Designing a minibinder against a Flavobacteriaceae archease domain

The target is an archease domain-containing protein from Flavobacteriaceae, and the sequence here may be just one domain of it.

Target sequence: MNVVQESRENGKKTTARARNRKRRGLYYGNPQKVYVKALPHTADVETKVYALTYKELFENNLRAMNNILKEGCGDAADHFDCLMRLDISSADPTNLLVDFLSEVLSLSYVQKALFCNIYFSELSNNRIEAQLYGKWIDGFDEEIKGVTYHEAYVKKNDDNIWESHIIFDI

The site is a face of the target made mostly of strands, with an adjoining loop. The binder is a 72-residue minibinder that meets it with two helices and the loop between them.

Starting binder: MLTKEELIRLIESDARVHGFDDPAQNSIHESNYGTLYSIVLVMARQAEERGELDKFSEEDQALMRQIIEENR

Predicted complex (target, then binder):
């Protein structure tokens, strides 16, 4: 299931009041799952991401954000146009994930690129050292205004699976 | 064409030049040849653009110039 960003679920006449669009979607990866859900009457996009490892949780969040920015472009690639290096420190895994996604989002806008591959030299509860490899793109499908801390979390759930919740301000 | 071993060597050299710990290279080293080649190409181009080739050994510089030239 993919994110449906411009679907007009009830377009019929159109007539002029086009302010009620909602975006809903679920994104799945084996064994990682990505869920995308638009909140009613807002532009926000909510994601729930699952992974077997902490590293994969960050990789899956990156994939989810990239698919919001440009549908179908979140998967890892094997040819690249640009490289950025990251060194990020944060207080805990939740803040680290938000700070990570925020930094990558900024880099995507500055470089006009999607960073589809990430390789970590350090990934702990409080620090990321990584290389991001990206592909230049000619435009984004969706503009993300920010990655919010609102209701954000990273945890290992009752099934011993890593889980995160992130709300993107669109 | 650079060999897989030469590509991995350059990736390790780049990590040392930029002060990154080597353990991240475990997952990057698992990449197929085409992916490794593209990683090294981007790395070499960036180093050349930024005037950083001289931070690498002369042998690594020759390989980096070679991959850049192969993709002119």
């Amino acid at each position: 299931m993919n994110v449906v960003q411009e679907s007009r679920e009830n377009g019929k006449k159109t007539t002029a009041r086009a302010r009620n669009r909602k975006r809903r979607g679920l994104y799945y990866g084996n064994p990682q799952k990505v869920y995308v859900k638009a909140l009613p009457h807002t532009a926000d996009v909510e994601t729930k991401v699952y992974a077997l490892t902490y590293k994969e949780l960050f990789e899956n969040n990156l994939r989810a954000m990239n698919n919001i920015l440009k549908e179908g472009c979140g998967d890892a690639a094997d040819h690249f146009d640009c490289l950025m290096r990251l060194d990020i420190s944060s207080a805990d895994p939740t803040n680290l994930l938000v700070d990570f996604l925020s930094e990558v989002l900024s880099l995507s806008y500055v470089q006009k690129a999607l960073f589809c591959n990430i390789y970590f030299s350090e990934l702990s509860n409080n620090r990321i050292e990584a290389q991001l490899y990206g592909k230049w793109i000619d435009g984004f499908d969706e503009e993300i205004k920010g990655v919010t801390y609102h209701e954000a979390y990273v945890k290992k759930n009752d099934d011993n699976i890593w889980e995160s919740h992130i709300i993107f301000d669109i | 064409m650079l060999t897989k071993e030469e590509l991995i060597r350059l990736i390790e050299s780049d990590a040392r030049v930029h002060g990154f710990d080597d353990p991240a290279q475990n997952s990057i080293h698992e990449s197929n040849y085409g992916t490794l080649y593209s990683i090294v190409l981007v790395m070499a181009r960036q180093a050349e653009e930024r005037g950083e080739l001289d931070k690498f050994s002369e042998e690594d510089q020759a390989l980096m110039r070679q991959i850049i030239e192969e993709n002119r």

All structures and binding effects described here are computed predictions, not experimental findings. Each trial mutates the template, meaning the best binder so far, and is compared with it.

The first trial changes isoleucine 28 to leucine in the binder's loop and methionine 43 to glutamate in its second helix. The variant is predicted to engage the target less strongly than the template. Leu28 rests on the target's Tyr119, as isoleucine does. Glu43 packs against the target's Leu83 and Tyr133, which methionine only grazes, and hydrogen bonds to Tyr133. These contacts do not explain the decline, and neither mutation can be singled out.

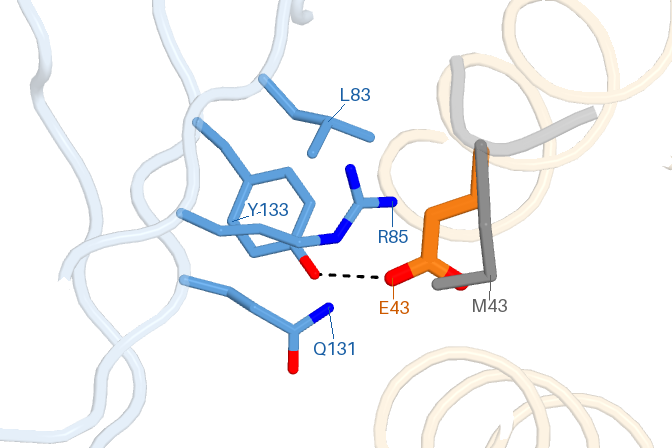
Methionine 43 to glutamate near the target's Leu83, Arg85, Gln131 and Tyr133, with the old side chain gray, the new one orange and target residues blue. Only one of the repeated predictions is pictured each time, with dashes for its possible hydrogen bonds; the text goes by what most predictions agree on, which may be fewer bonds.

Carrying glutamine 46 to leucine in the second helix, the binder is predicted to bind much like the template, which stays in place. Glutamine hydrogen bonds to the target's Arg85 and Leu83 backbone, and packs against Leu83. Leucine keeps only the packing, so those bonds seem dispensable, or else nonpolar contact makes up for them.

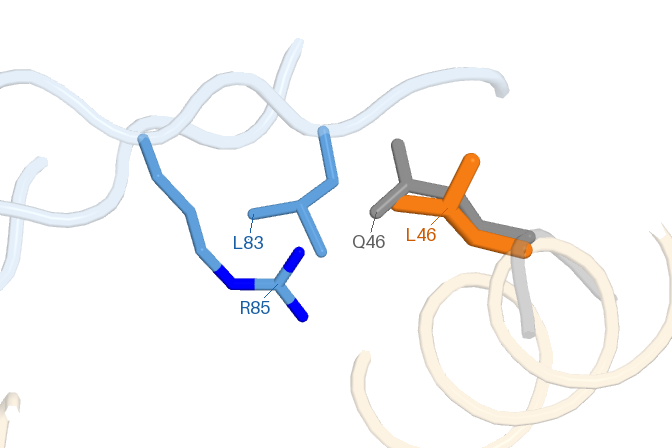
Glutamine 46 to leucine, with the target's Leu83 and Arg85.

The binder bearing isoleucine 39 to phenylalanine, also in the second helix, falls far short of the template in the prediction. Isoleucine sits against three aromatic target residues, Phe80, Tyr119 and Tyr133. With phenylalanine the binder cannot be placed reliably, which suggests that the space among those rings is too tight for another.

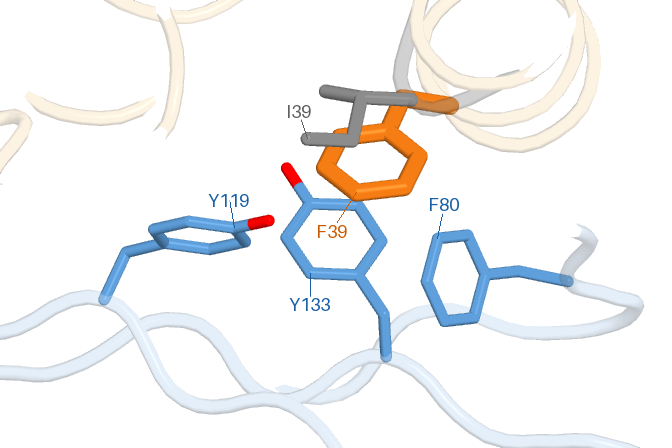
Isoleucine 39 to phenylalanine, with the target's Phe80, Tyr119 and Tyr133.

Change histidine 18 to alanine in the first helix, and the predicted result is a weaker binder. Both residues touch the target's Arg85, but alanine offers less surface, and the hydrogen bond from the binder's Gln46 to that arginine disappears. Histidine may help hold Arg85 where other binder residues can reach it.

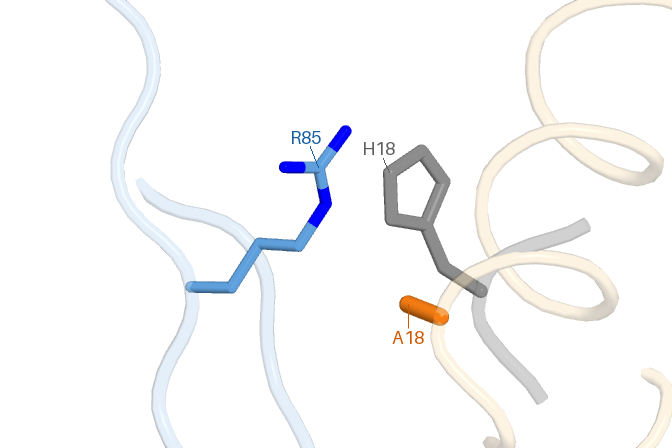
Histidine 18 to alanine, with the target's Arg85.

For isoleucine 28 to glutamate, the computed verdict is a severely impaired binder. Isoleucine lies against the target's Tyr119, while the glutamate variant has no dependable docked position. A carboxylate is probably a poor substitute for a nonpolar side chain covering an aromatic ring.

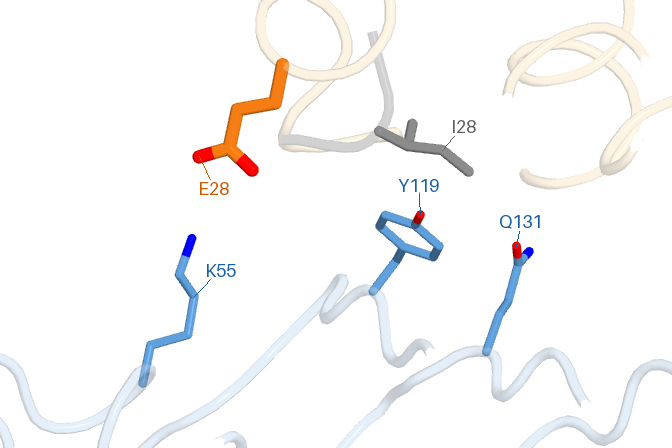
Isoleucine 28 to glutamate, overlaid on the earlier design's pose, with the target's Lys55, Tyr119 and Gln131.

With glutamine 25 to leucine and asparagine 26 to serine, both in the loop, the binder is predicted to bind more readily. Neither original residue keeps steady contact with the target. Leu25 now brushes the target's Phe120 and Gln131, while Ser26 still has no lasting partner. So little new contact hardly explains the gain, which could come from either mutation or both. The pair enters the template.

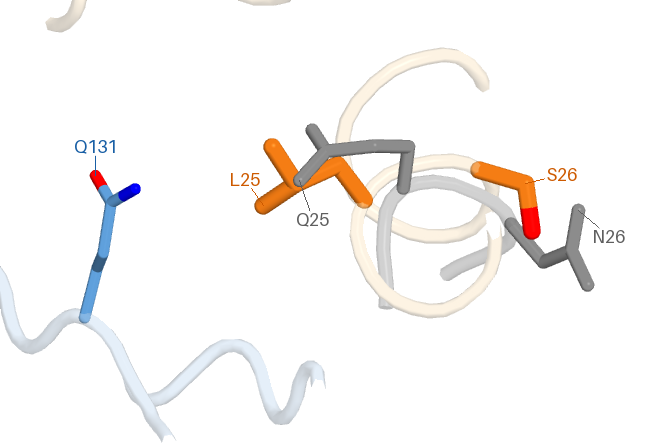
Glutamine 25 to leucine and asparagine 26 to serine, with the target's Gln131.

The threonine 35 to lysine variant, altered in the second helix, is predicted to engage the target far less strongly than the template. Threonine packs against the target's Asp78 and Phe80. Lysine keeps only the Asp78 contact and forms no salt bridge despite its opposite charge. It seems to give up a close fit without gaining a polar partner.

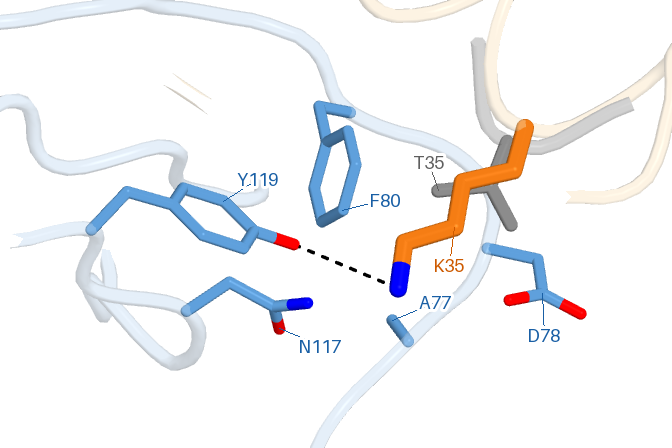
Threonine 35 to lysine, with the target's Ala77, Asp78, Phe80, Asn117 and Tyr119.

Carrying serine 31 to tryptophan in the loop, the binder is expected to bind much worse than the template. Serine only skims the target's Tyr119, and the tryptophan variant settles into no clear binding mode. There may be no room for a large ring here, or it may distort the loop.

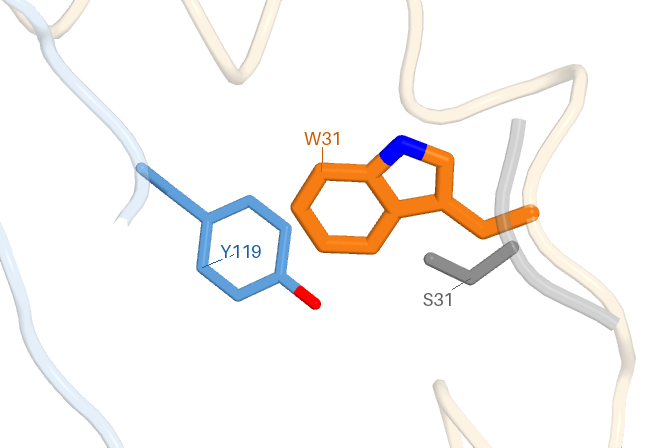
Serine 31 to tryptophan, overlaid on the earlier design's pose, with the target's Tyr119.

The binder bearing valine 42 to phenylalanine and methionine 43 to phenylalanine trails the template by a wide predicted margin. In the second helix, Val42 lies along the target's Phe80, Asp81, Cys82 and Leu83 and also meets Tyr133, while Met43 just reaches Leu83 and Arg85. The variant's placement is uncertain. Crowding at the closely packed position 42 is plausible, but the two effects cannot be separated.

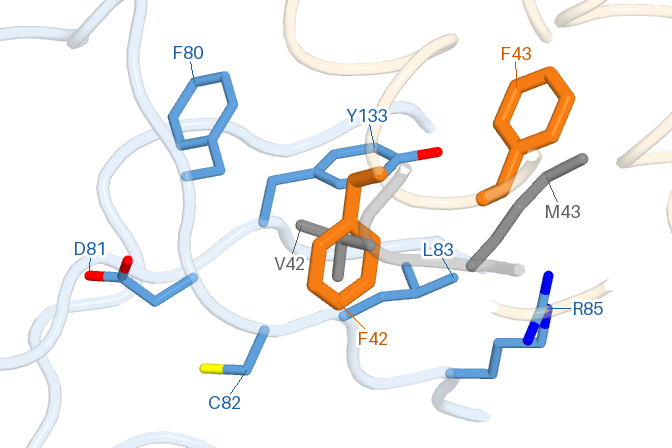
Valine 42 and methionine 43 each changed to phenylalanine, with the target's Phe80, Asp81, Cys82, Leu83, Arg85 and Tyr133.

Change serine 27 to aspartate in the loop and serine 38 to alanine in the second helix, and predicted binding weakens. Where Ser27 grazes the target's Tyr119, Asp27 forms a salt bridge with the target's Lys55 but also approaches its like-charged Glu59. Ala38 packs against the target's Asp78, His79 and Phe80, but lacks serine's hydrogen bond to the Phe80 backbone. The binder's Asp21 gains contacts, while its Thr35 and Val42 lose some packing. The binder may be shifting, and either mutation could be responsible.

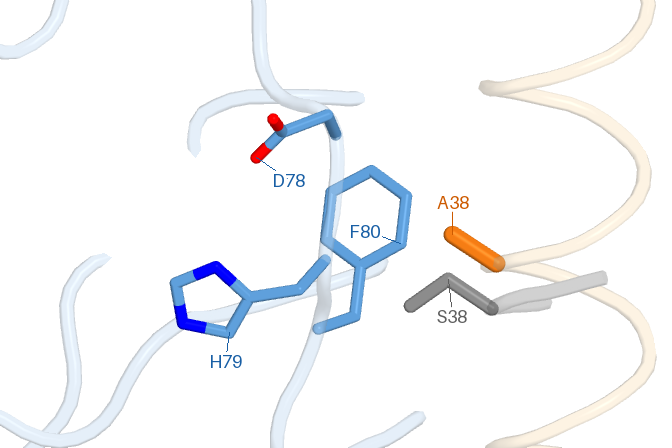
Serine 38 to alanine, with the target's Asp78, His79 and Phe80.

For glutamine 46 to histidine, the computed verdict is an impaired binder. Histidine keeps the packing on the target's Leu83 and loses the hydrogen bond to Arg85. Leucine gives up the same bond at no evident cost, so that loss is not a sufficient explanation. The polar ring may be a poorer partner for Leu83.

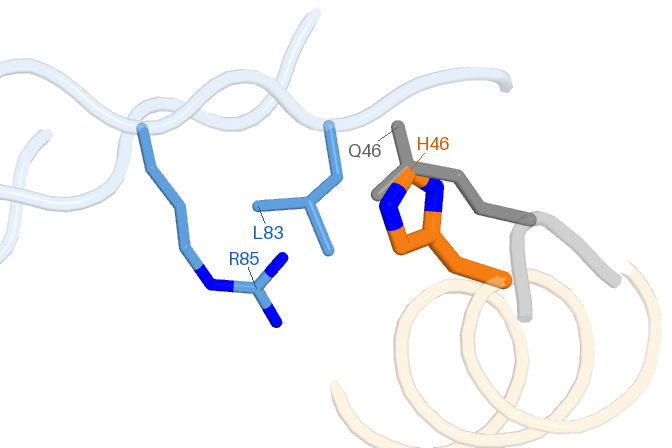
Glutamine 46 to histidine, with the target's Leu83 and Arg85.

With aspartate 21 to serine in the loop, the binder is predicted to bind more readily. Aspartate makes only glancing contact with the target's Ser121 and Glu129. Ser21 hydrogen bonds to both through its backbone, adds another bond to Glu129 and packs against Ser121. Removing a negative charge probably lets the loop settle beside the acidic Glu129. The template takes on Ser21.

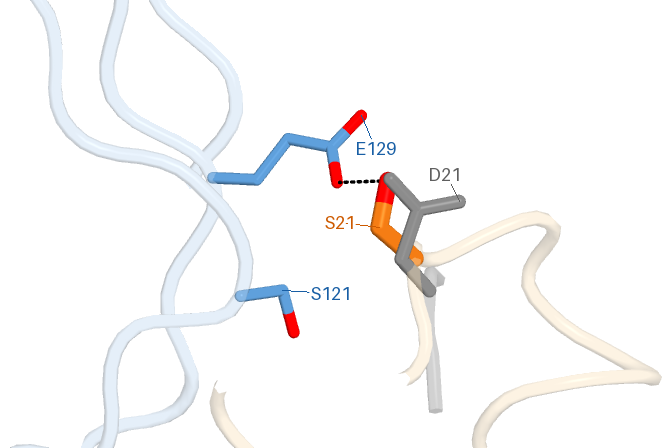
Aspartate 21 to serine, with the target's Ser121 and Glu129.

The variant with serine 21 to valine and threonine 35 to serine is predicted to engage the target far less strongly than the template. No trustworthy complex emerges. Valine lacks a hydroxyl to offer the target's Glu129, and serine at 35 has less surface than threonine for the target's Asp78 and Phe80. Either change, or both, could account for the drop.

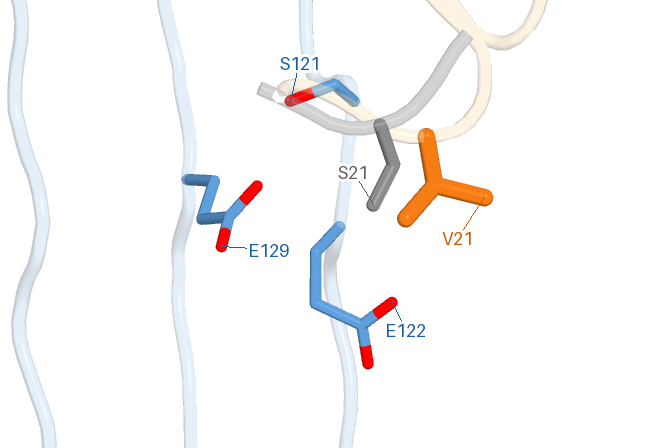
Serine 21 to valine, with the target's Ser121, Glu122 and Glu129.

Carrying threonine 35 to methionine, the binder is expected to bind much worse than the template. Methionine touches the target's Asp78 and Phe80, just as threonine does. Elsewhere the binder's Ser21 loses its backbone bond to the target's Ser121, and its Gln46 gains a bond to the Leu83 backbone. These small changes leave the size of the decline unexplained.

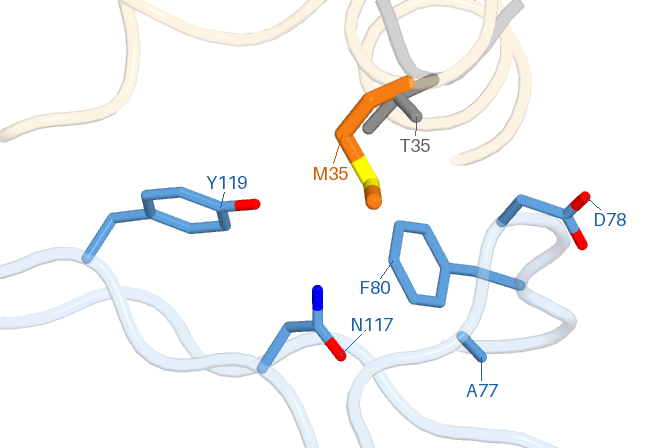
Threonine 35 to methionine, with the target's Ala77, Asp78, Phe80, Asn117 and Tyr119.

The binder bearing threonine 35 to glutamine is predicted to outperform the template. Glutamine gives up the contact with the target's Phe80, but still packs against Asp78 and hydrogen bonds to both Asp78 and the Ala77 backbone. Lysine and methionine are also long yet make neither bond, so the amide is the likely advantage. In the binder's loop, Asp22 replaces Ala24 against the target's Ser121, and Leu25 packs against Tyr119. Gln35 is carried forward.

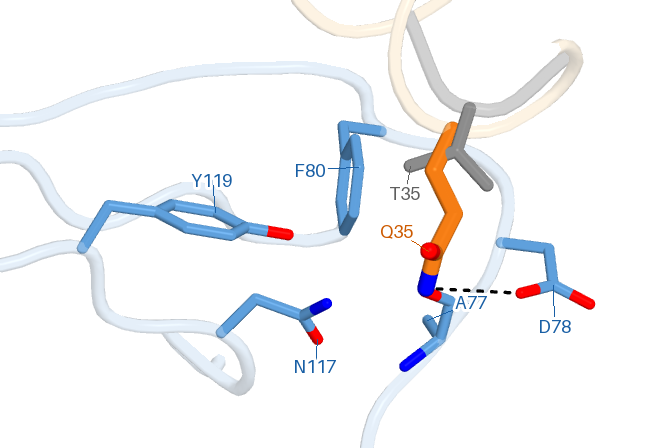
Threonine 35 to glutamine, with the target's Ala77, Asp78, Phe80, Asn117 and Tyr119.

Change serine 38 to glutamate, and the predicted result is a much weaker binder. Serine packs against the target's Phe80 and hydrogen bonds to its backbone. Glutamate spreads over Asp78, His79 and Phe80 without that bond, and the binder's Asp22 and Leu25 lose their new contacts, although a few others appear. The alanine variant also lacks the bond, which suggests that the hydroxyl matters. Extra bulk and a negative charge beside Asp78 may add to the cost.

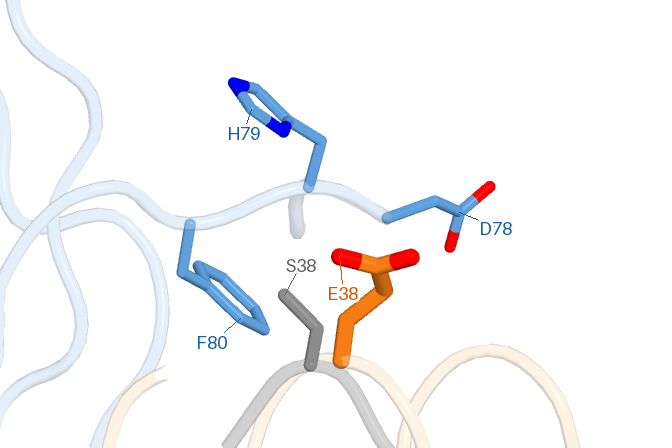
Serine 38 to glutamate, with the target's Asp78, His79 and Phe80.

For glutamine 46 to tyrosine, the computed verdict is an improved binder. Tyrosine gives up the hydrogen bond to the target's Arg85, but packs against Cys82 as well as Leu83 and bonds to the Leu83 backbone. Neither leucine nor histidine makes the Cys82 contact or the backbone bond, so reach combined with a broad ring probably explains the gain. Tyr46 joins the template.

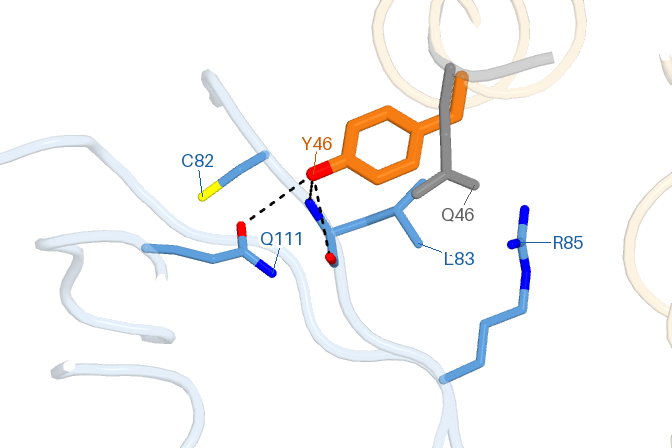
Glutamine 46 to tyrosine, with the target's Cys82, Leu83, Arg85 and Gln111.

With aspartate 14 to asparagine in the first helix, the binder is predicted to bind far less readily. Asparagine keeps the hydrogen bond to the target's Gln131 but loses the salt bridge with Arg85. The binder's Phe20 also loses contact with the target's Arg85 and Ala130, and its Ser21 loses a backbone bond to Ser121. Arg85 pairs with the binder's Glu52 instead, which evidently does not compensate. Since the two side chains are nearly the same shape, the charge is probably what counts.

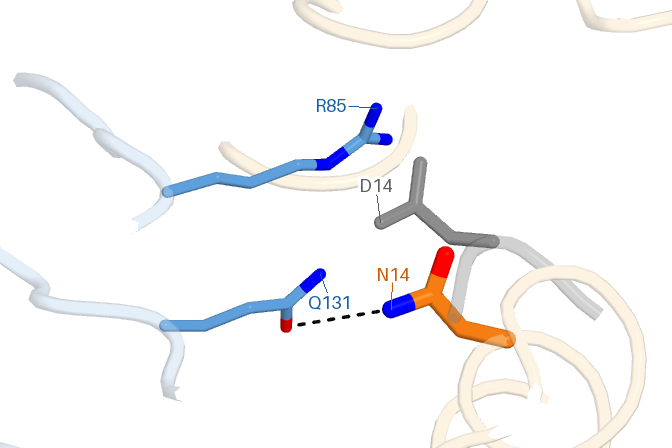
Aspartate 14 to asparagine, with the target's Arg85 and Gln131.

The best design overall carries aspartate 21 to serine, glutamine 25 to leucine, asparagine 26 to serine, threonine 35 to glutamine and glutamine 46 to tyrosine. It is predicted to bind far better than the starting binder, with a confidently modelled interface. In this complex the binder's Leu25 packs against the target's Tyr119, Phe120, Ser121 and Gln131, and its Ser26 hydrogen bonds to the Phe120 backbone.

Final binder: MLTKEELIRLIESDARVHGFSDPALSSIHESNYGQLYSIVLVMARYAEERGELDKFSEEDQALMRQIIEENR

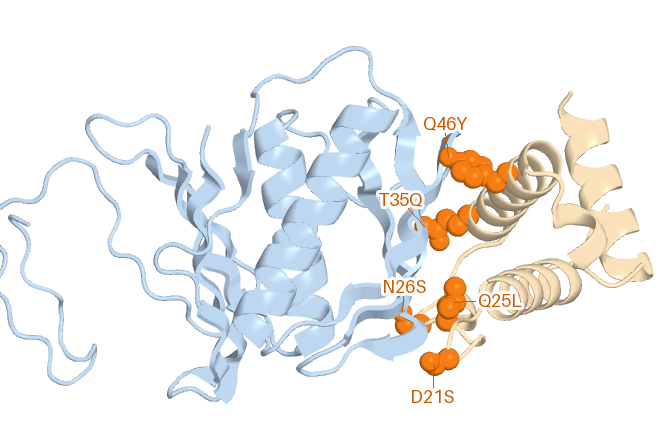
The whole final complex, with the target pale blue, the binder pale orange and the side chains that differ from the start as orange spheres.

The predictions favor a binder that holds the target's Arg85 with a negative charge at position 14, supported by His18 and Phe20. Over the target's Phe80, Tyr119 and Tyr133, they favor keeping the compact nonpolar side chains Ile28, Ile39 and Val42. Around this patch they favor neutral hydrogen-bonding residues: serine at 21 for the target's Ser121 and Glu129, glutamine at 35 for Ala77 and Asp78, serine at 38 for the Phe80 backbone, and tyrosine at 46 for Cys82 and Leu83. Leu25 and Ser26 are favored as a pair.

The predictions disfavor large rings at binder positions 31 and 39, and at 42 and 43 together. They also disfavor glutamate at 28 or 38, lysine or methionine at 35, histidine at 46, alanine at 18 and loss of the charge at 14. On this surface, added bulk appears to help only where the side chain both fits and finds a hydrogen-bonding partner.